The starting antibody Fv sits on its target, an actinomycete carrier domain-containing protein, using loops from both chains.

Target: MTIGEAEQVTVEPTGDTVREWLRERVATHTGREPSGIADDVPLHRYGFDSLYAVTLCLEVEERFALPIEPTSVWDHPTVTRLTAFIEGQLAGA

Starting design: VH: QVQLQESGAEVMKPGASVKISCKATGYTYTFNVFEWVKQRPGHGLEWIGEIIKQYNGKYYNEKFKGKATFTADTSSNTAYMQLSSLTSEDSAVYYCARTHRGDTYWGQGTTLTVSS VL: DIELTQSPATLSVTPGDSVSLSCRASQSVKELLHWYQQKSHESPRLLIKYATELHSGIPSRFSGSGSGTDFTLSINSVETEDFGMYFCQQIYSVTITFGGGTKLEIK

A model of the two together, with the target as the first chain:
């Protein structure tokens, strides 16, 4: 994933586009700023629950053309682990 | 109304194992996190770890790895903590607590006395 | 582990006084800090979640403020049922920790 339209040409670290998107989605669902989401903390600590997990799955499918199950969110319950899961699914596609 | 009922007080010998139960009633059809906390006089409150019942997800405080083991019964809304190789340092009140969206509710506590 | 330092260790007051209890974290925990009350021979009771949110059923004389490393629990006009121990808890790190507590006692 390349950088946003305003930047256009810089190199981002591998996996950081999915990670940054996920952090932003979790922050939005829990009413927080993205900088308030730690990548290795279980999402339930932020108030993230089953309803948000279902919504996030729909957003992942929309954003990445990747259908995932809500149980995948709970099997990979941090930004770091869910990023790795999504990236692994995309690489295998 | 949310209620957590822990198993009763225990008096145990050093070297034994004990299993403490925590049954949740009066709720809840959503995701549940159970926390386990140790309280000794002079040592304050110590987090032992948590279990995410629906997915059997477990996080242990490193201090309690090898001492505590979490399980859950998904059909009865009950969480369990086993403490192994008991010593006098394990004498304490043990709480379970349930967390949902930051709301935390506590059991009544289980007093464990380990004496020779 | 993130250390939480509560001060003062003991606070002696007369009913009707207003008080503030301090909790300081060794590193930022953002707003992921809770406050509990524990009376003698009772379980902890949640007062404030996420630094500032009053838990349902808790009297409005309790309030929380702060973020990052410095947090305050305030009790406006202490009542006799308020005497007991008060603990802060951070849930920001993987390992959850508690403060050592502040004892609120009658003067």

Numbering is sequential along each chain. Binder residues are labelled heavy or light; unlabelled ones belong to the target. Heavy E50 hydrogen-bonds to H44 and forms a salt bridge with R45, which also meets the backbone of light CDR3. Heavy R101 pairs with D49 and light E31 with R32. Light L32 rests against Y46, light Y50 against R32, and heavy F31 and heavy Y55 against W74.

All structures and binding outcomes here are predicted, not measured. Each step changes the best design so far, the incumbent.

## Step 1

Q: Is predicted binding lower or higher after heavy E50D/light L32F?

A: Much lower, with no reliable pose. The shorter aspartate may not reach H44 and R45, and phenylalanine may crowd Y46. Either could be responsible.

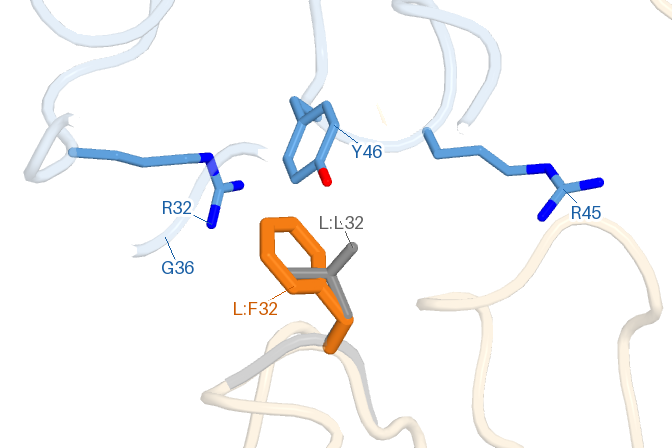
Light L32F on the earlier pose near R32, R45 and Y46, with the old side chain gray, the new orange and target residues blue. Only one of the repeated predictions is pictured each time, with dashes for its possible hydrogen bonds; the text goes by what most predictions agree on, which may be fewer bonds.

## Step 2

Q: What is the expected outcome of heavy N32I/light I91L?

A: Likely improved, and both changes carry forward. Heavy position 32 has no consistent target contact before or after. Light L91 keeps the backbone hydrogen bond to R45 but loses the packing there, while light L32 gains R45 and heavy H100 gains D49. Neither change can be credited alone.

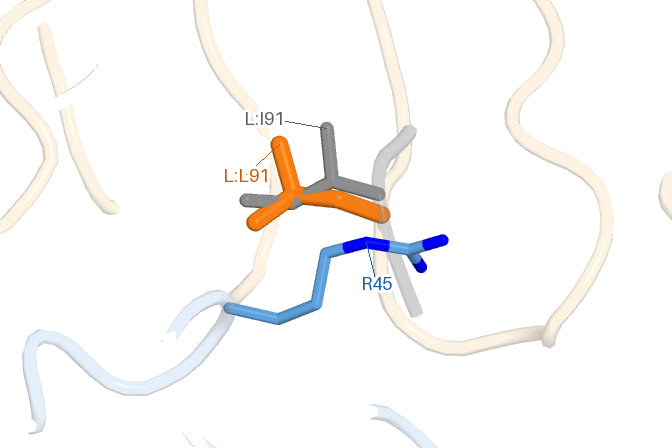
Light I91L beside R45.

## Step 3

Q: Is light L32K/Y50D predicted to enhance affinity, reduce it or leave it alone?

A: Reduce it greatly, and the pose shifts. Light D50 forms a salt bridge with R32 but gives up tyrosine's hydrogen bonds to the R45 and G47 backbone. Light K32 brings a potentially repulsive positive charge near R32.

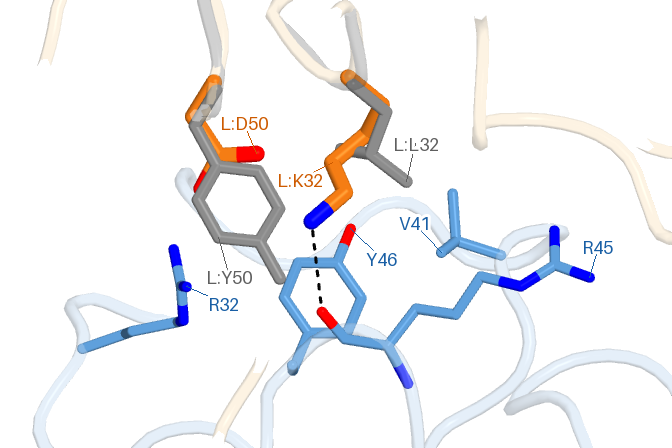
Light L32K/Y50D near R32, R45 and Y46, with the old binder laid onto the new pose.

## Step 4

Q: Does heavy E50K/light Y92T lower or raise predicted binding?

A: It lowers it sharply, leaving no dependable pose. Lysine reverses the charge that paired with R45, a plausible cause, although the ring resting on A38 goes too.

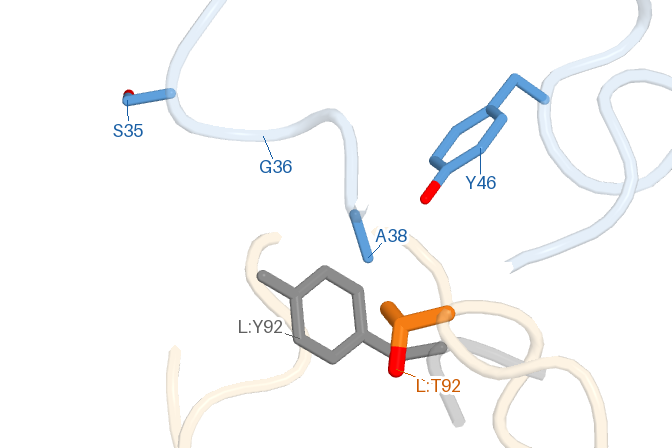
Light Y92T on the earlier pose near G36, A38 and Y46.

## Step 5

Q: How is light Y92F expected to compare with the incumbent?

A: Likely comparable, so the incumbent stays. The ring leaves A38 and only grazes G36 and V41. The tyrosine hydroxyl appears dispensable.

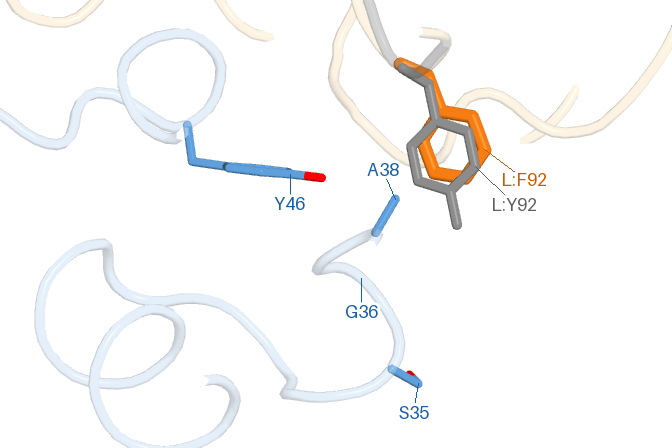
Light Y92F near G36, A38 and Y46.

## Step 6

Q: Categorise the predicted effect of light E31G: affinity-enhancing, affinity-reducing or affinity-neutral.

A: Affinity-neutral, and it is not kept. The salt bridge to R32 disappears, while heavy H100 gains a hydrogen bond to D49. The lost pairing may contribute little, or be compensated.

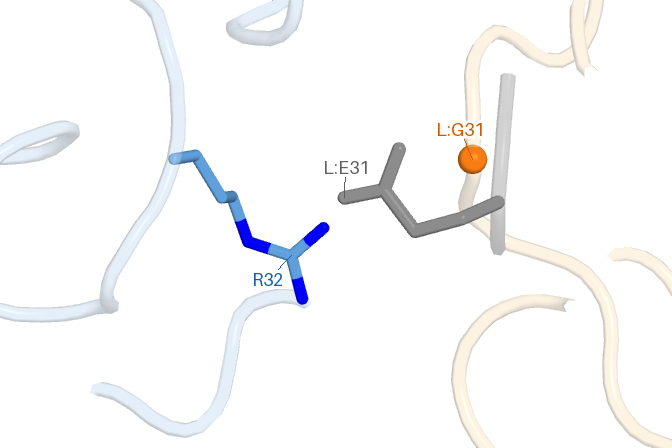
Light E31G beside R32.

## Step 7

Q: Is modelled binding lower or higher after light K30Y/Y50T?

A: Far lower, and no convincing pose emerges. Threonine is probably too short to replace tyrosine's bonds to the R45 and G47 backbone, though the new ring near G36 may also interfere.

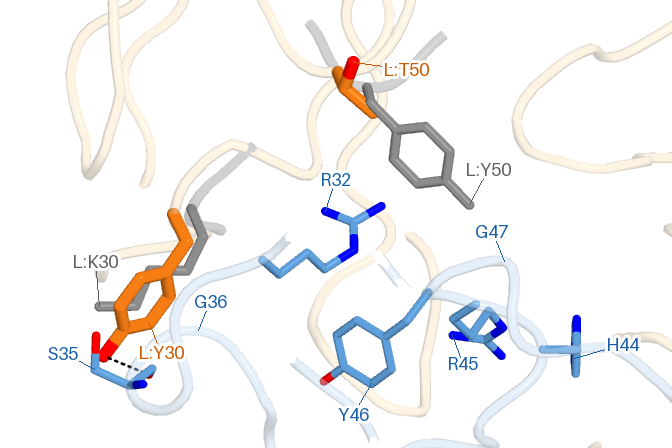
Light K30Y/Y50T near R32, G36, R45 and G47.

## Step 8

Q: What outcome is expected from light V94D?

A: Likely improved; it joins the incumbent. The backbone bond to R45 persists. Heavy F31 gains packing on S50, heavy Y59 on H44, and heavy Y55 a hydrogen bond to W74, while light E31 loses its R32 salt bridge. Aspartate forms no salt bridge itself, so the benefit may be indirect.

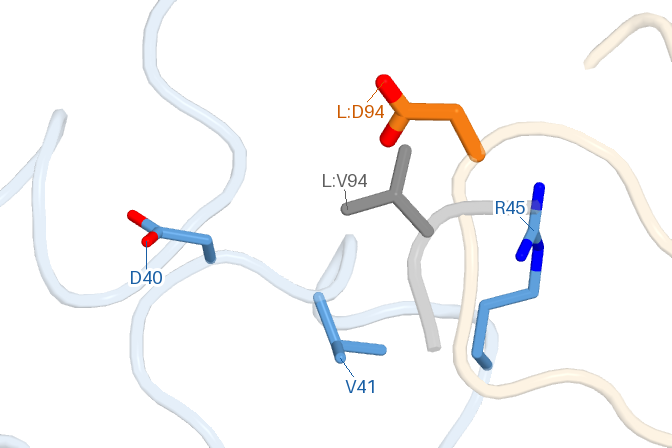
Light V94D near D40, V41 and R45.

## Step 9

Q: How should the predicted affinity effect of heavy I52H/G102T be classed?

A: Strongly affinity-reducing. Heavy H52 still lies against H44, and heavy T102 merely brushes R32, Y46 and G47. Other heavy-chain contacts with S50, T71 and D49 drop away. Added polarity or lost glycine flexibility could be unsettling the loops.

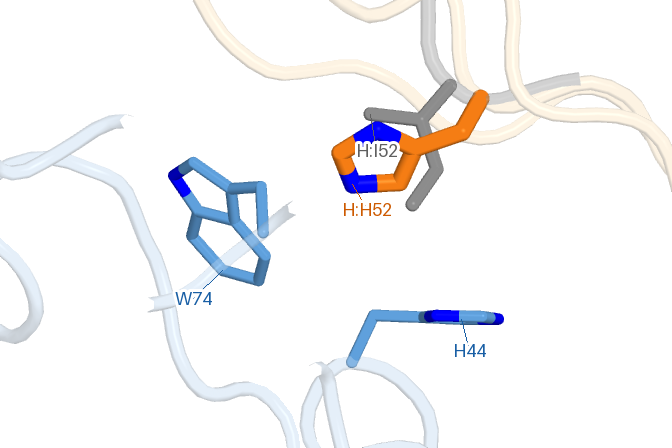
Heavy I52H near H44 and W74.

## Step 10

Q: Is predicted binding lower or higher after light Y50E?

A: Much lower. Glutamate gains a salt bridge to R32 but loses the ring's packing on R32 and Y46 and both bonds to the R45 and G47 backbone. This isolated change suggests that charge pairing cannot replace tyrosine's fit.

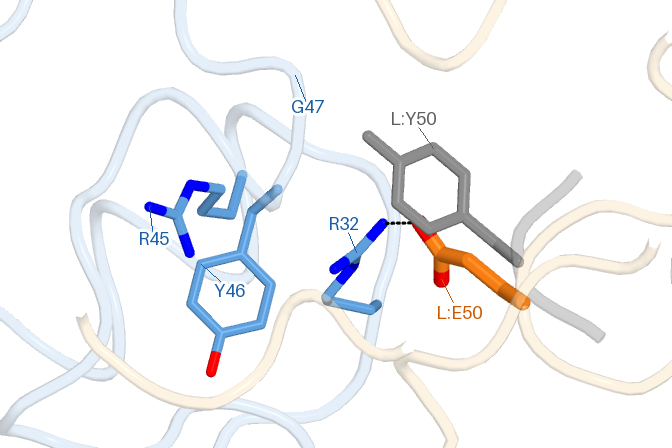
Light Y50E near R32, R45, Y46 and G47.

## Step 11

Q: Report the expected outcome of light L32M.

A: Likely impaired. Methionine keeps Y46 but trades V41 for R45. Both side chains are hydrophobic, so leucine's branched shape probably matters.

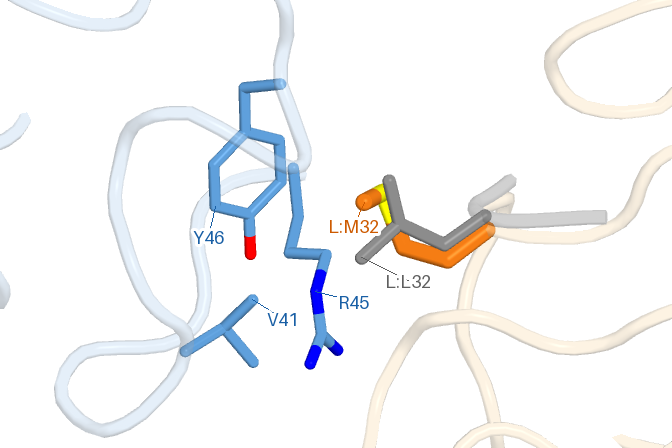
Light L32M near V41, R45 and Y46.

## Step 12

Q: Is light L32I/S93A predicted to be affinity-enhancing, affinity-reducing or affinity-neutral?

A: Strongly affinity-reducing. Light I32 keeps Y46 but loses V41, and heavy F31 leaves D49 and S50. Light A93 retains the backbone bond to R45. Isoleucine's different branching may fit poorly, but the missing serine hydroxyl could also count.

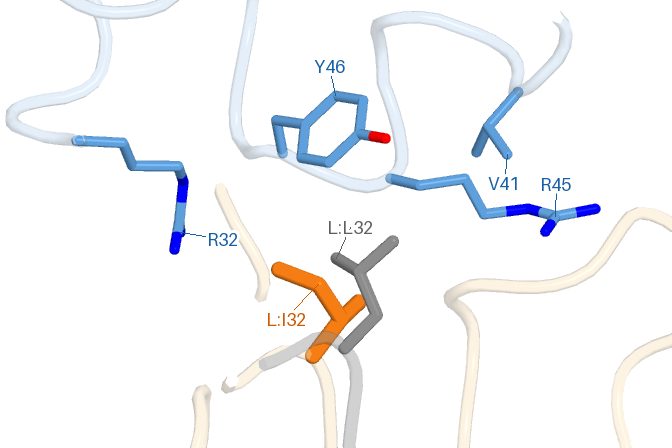
Light L32I near V41, R45 and Y46.

## Step 13

Q: Does predicted binding fall or rise with light K30G/H55F?

A: It rises, and both changes are kept. Glycine gives up lysine's hydrogen bond to the S35 backbone and its packing on G36, I37 and A38. Light position 55 has no lasting target contact either way. The contacts do not explain the gain.

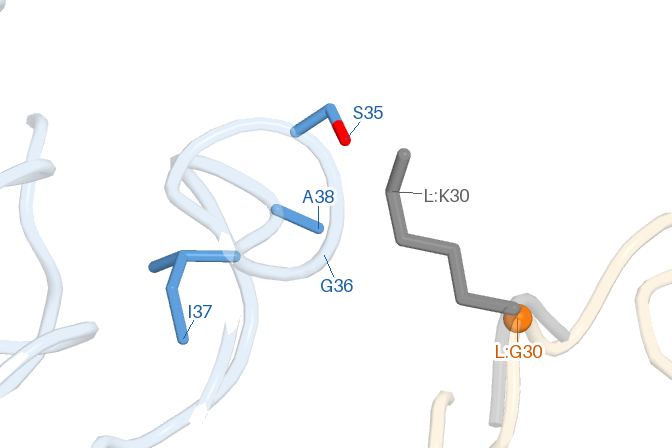
Light K30G near S35, G36, I37 and A38.

## Step 14

Q: What is expected of heavy E50A relative to the incumbent?

A: Likely severely impaired, with no trustworthy pose. Alanine can neither hydrogen-bond to H44 nor pair with R45. Changed alone, this glutamate emerges as a probable anchor.

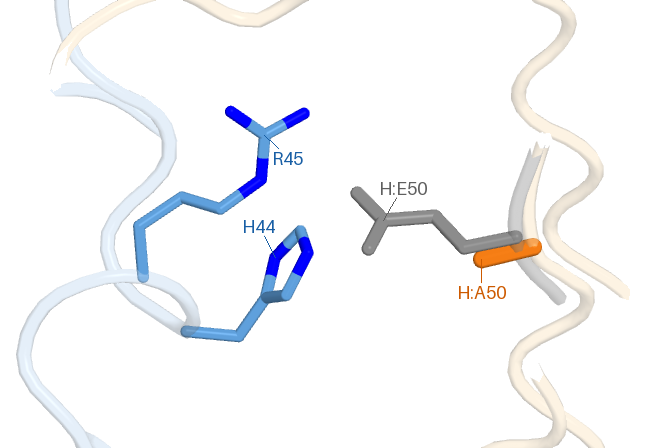
Heavy E50A on the earlier pose beside H44 and R45.

## Step 15

Q: Categorise the predicted affinity effect of heavy F31G/light L32R.

A: Strongly affinity-reducing. Glycine removes the ring covering D49, S50 and W74. Light R32 hydrogen-bonds to Y46 and the G36 backbone, but loses V41 and puts like charge near the target's R32. Both changes may hurt.

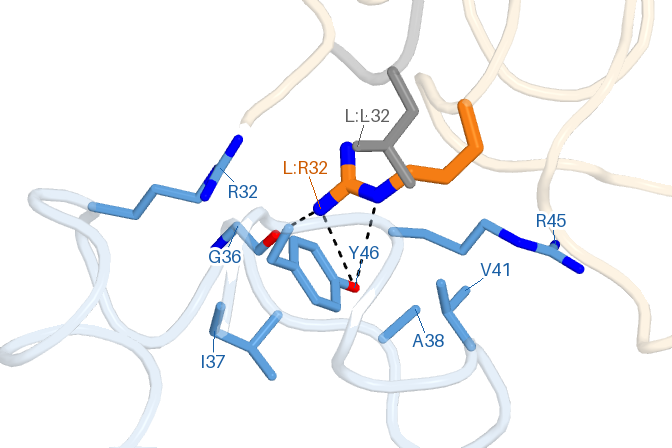
Light L32R near target R32, G36, V41 and Y46.

## Step 16

Q: Is modelled binding lower or higher after heavy R101Y/light Y92F?

A: Lower. Heavy Y101 still touches D49 and Y52, but a hydrogen bond replaces the D49 salt bridge, and the bond to Y52 goes. Light F92 keeps A38 and V41 and was tolerated earlier, so losing arginine is the likelier cause.

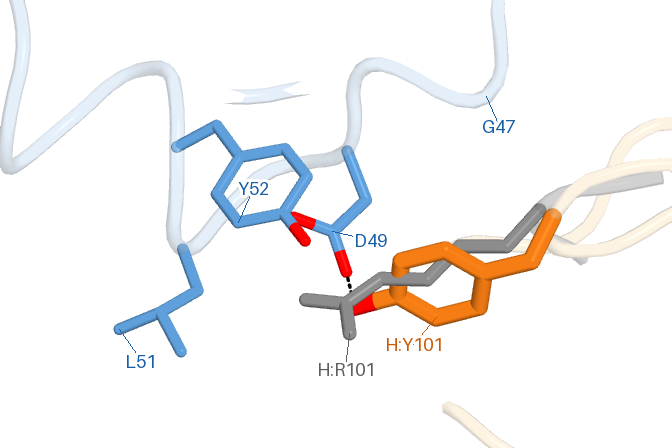
Heavy R101Y near G47, D49 and Y52.

## Step 17

Q: Report the expected outcome of heavy F31T/light D94W.

A: Likely comparable; the incumbent stays. Heavy T31 gives up W74 but hydrogen-bonds to S50. Light W94 keeps the backbone bond to R45 and adds packing on P42 and P77. Gains and losses may cancel.

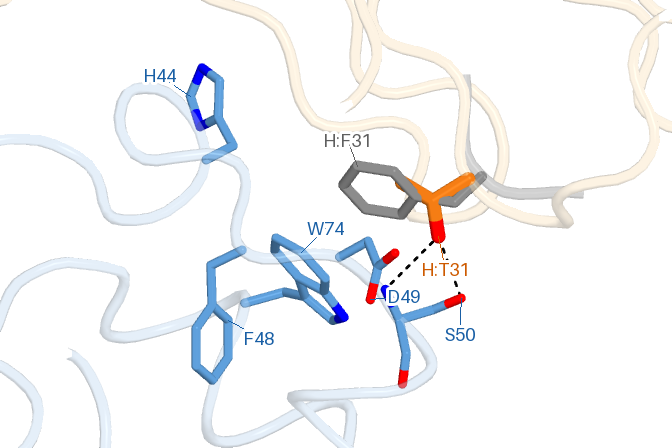
Heavy F31T near D49, S50 and W74.

## Step 18

Q: Is heavy E50L predicted to enhance affinity, reduce it or leave it alone?

A: Reduce it greatly. The binder adopts another pose, with leucine against L51 instead of H44 and R45. Hydrophobic bulk apparently cannot substitute for the carboxylate.

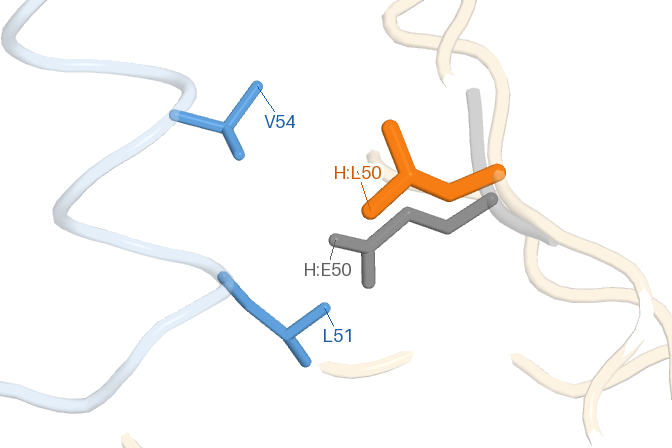
Heavy E50L near L51 and V54, with the old binder laid onto the new pose.

## What this target wants

The best design comes from step 13 and carries heavy N32I and light K30G/H55F/I91L/V94D. It is predicted to bind far better than the start, with a confidently modelled interface.

Final design: VH: QVQLQESGAEVMKPGASVKISCKATGYTYTFIVFEWVKQRPGHGLEWIGEIIKQYNGKYYNEKFKGKATFTADTSSNTAYMQLSSLTSEDSAVYYCARTHRGDTYWGQGTTLTVSS VL: DIELTQSPATLSVTPGDSVSLSCRASQSVGELLHWYQQKSHESPRLLIKYATELFSGIPSRFSGSGSGTDFTLSINSVETEDFGMYFCQQLYSDTITFGGGTKLEIK

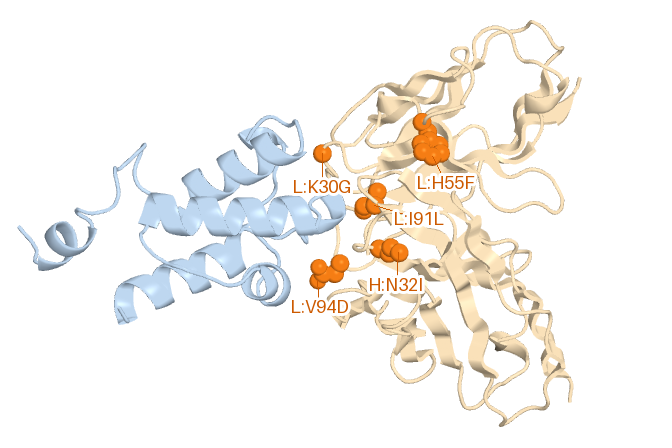
The final complex, target pale blue and binder pale orange, with side chains that differ from the start as orange spheres.

The predictions favor a grip centred on H44 and R45: glutamate at heavy 50, supported by backbone hydrogen bonds from light 91, 93 and 94. They favor tyrosine at light 50 to reach the R45 and G47 backbone, leucine at light 32 against V41 and Y46, and probably arginine at heavy 101 opposite D49. Heavy F31 and heavy Y55 cover W74, although heavy 31 accepts threonine alongside light W94.

There is more freedom at light 30, 31, 92 and 94, with aspartate preferred over valine at the last. The predictions argue against replacing heavy E50, trading light Y50 for an acid, or putting positive charge at light 32 beside the target's R32.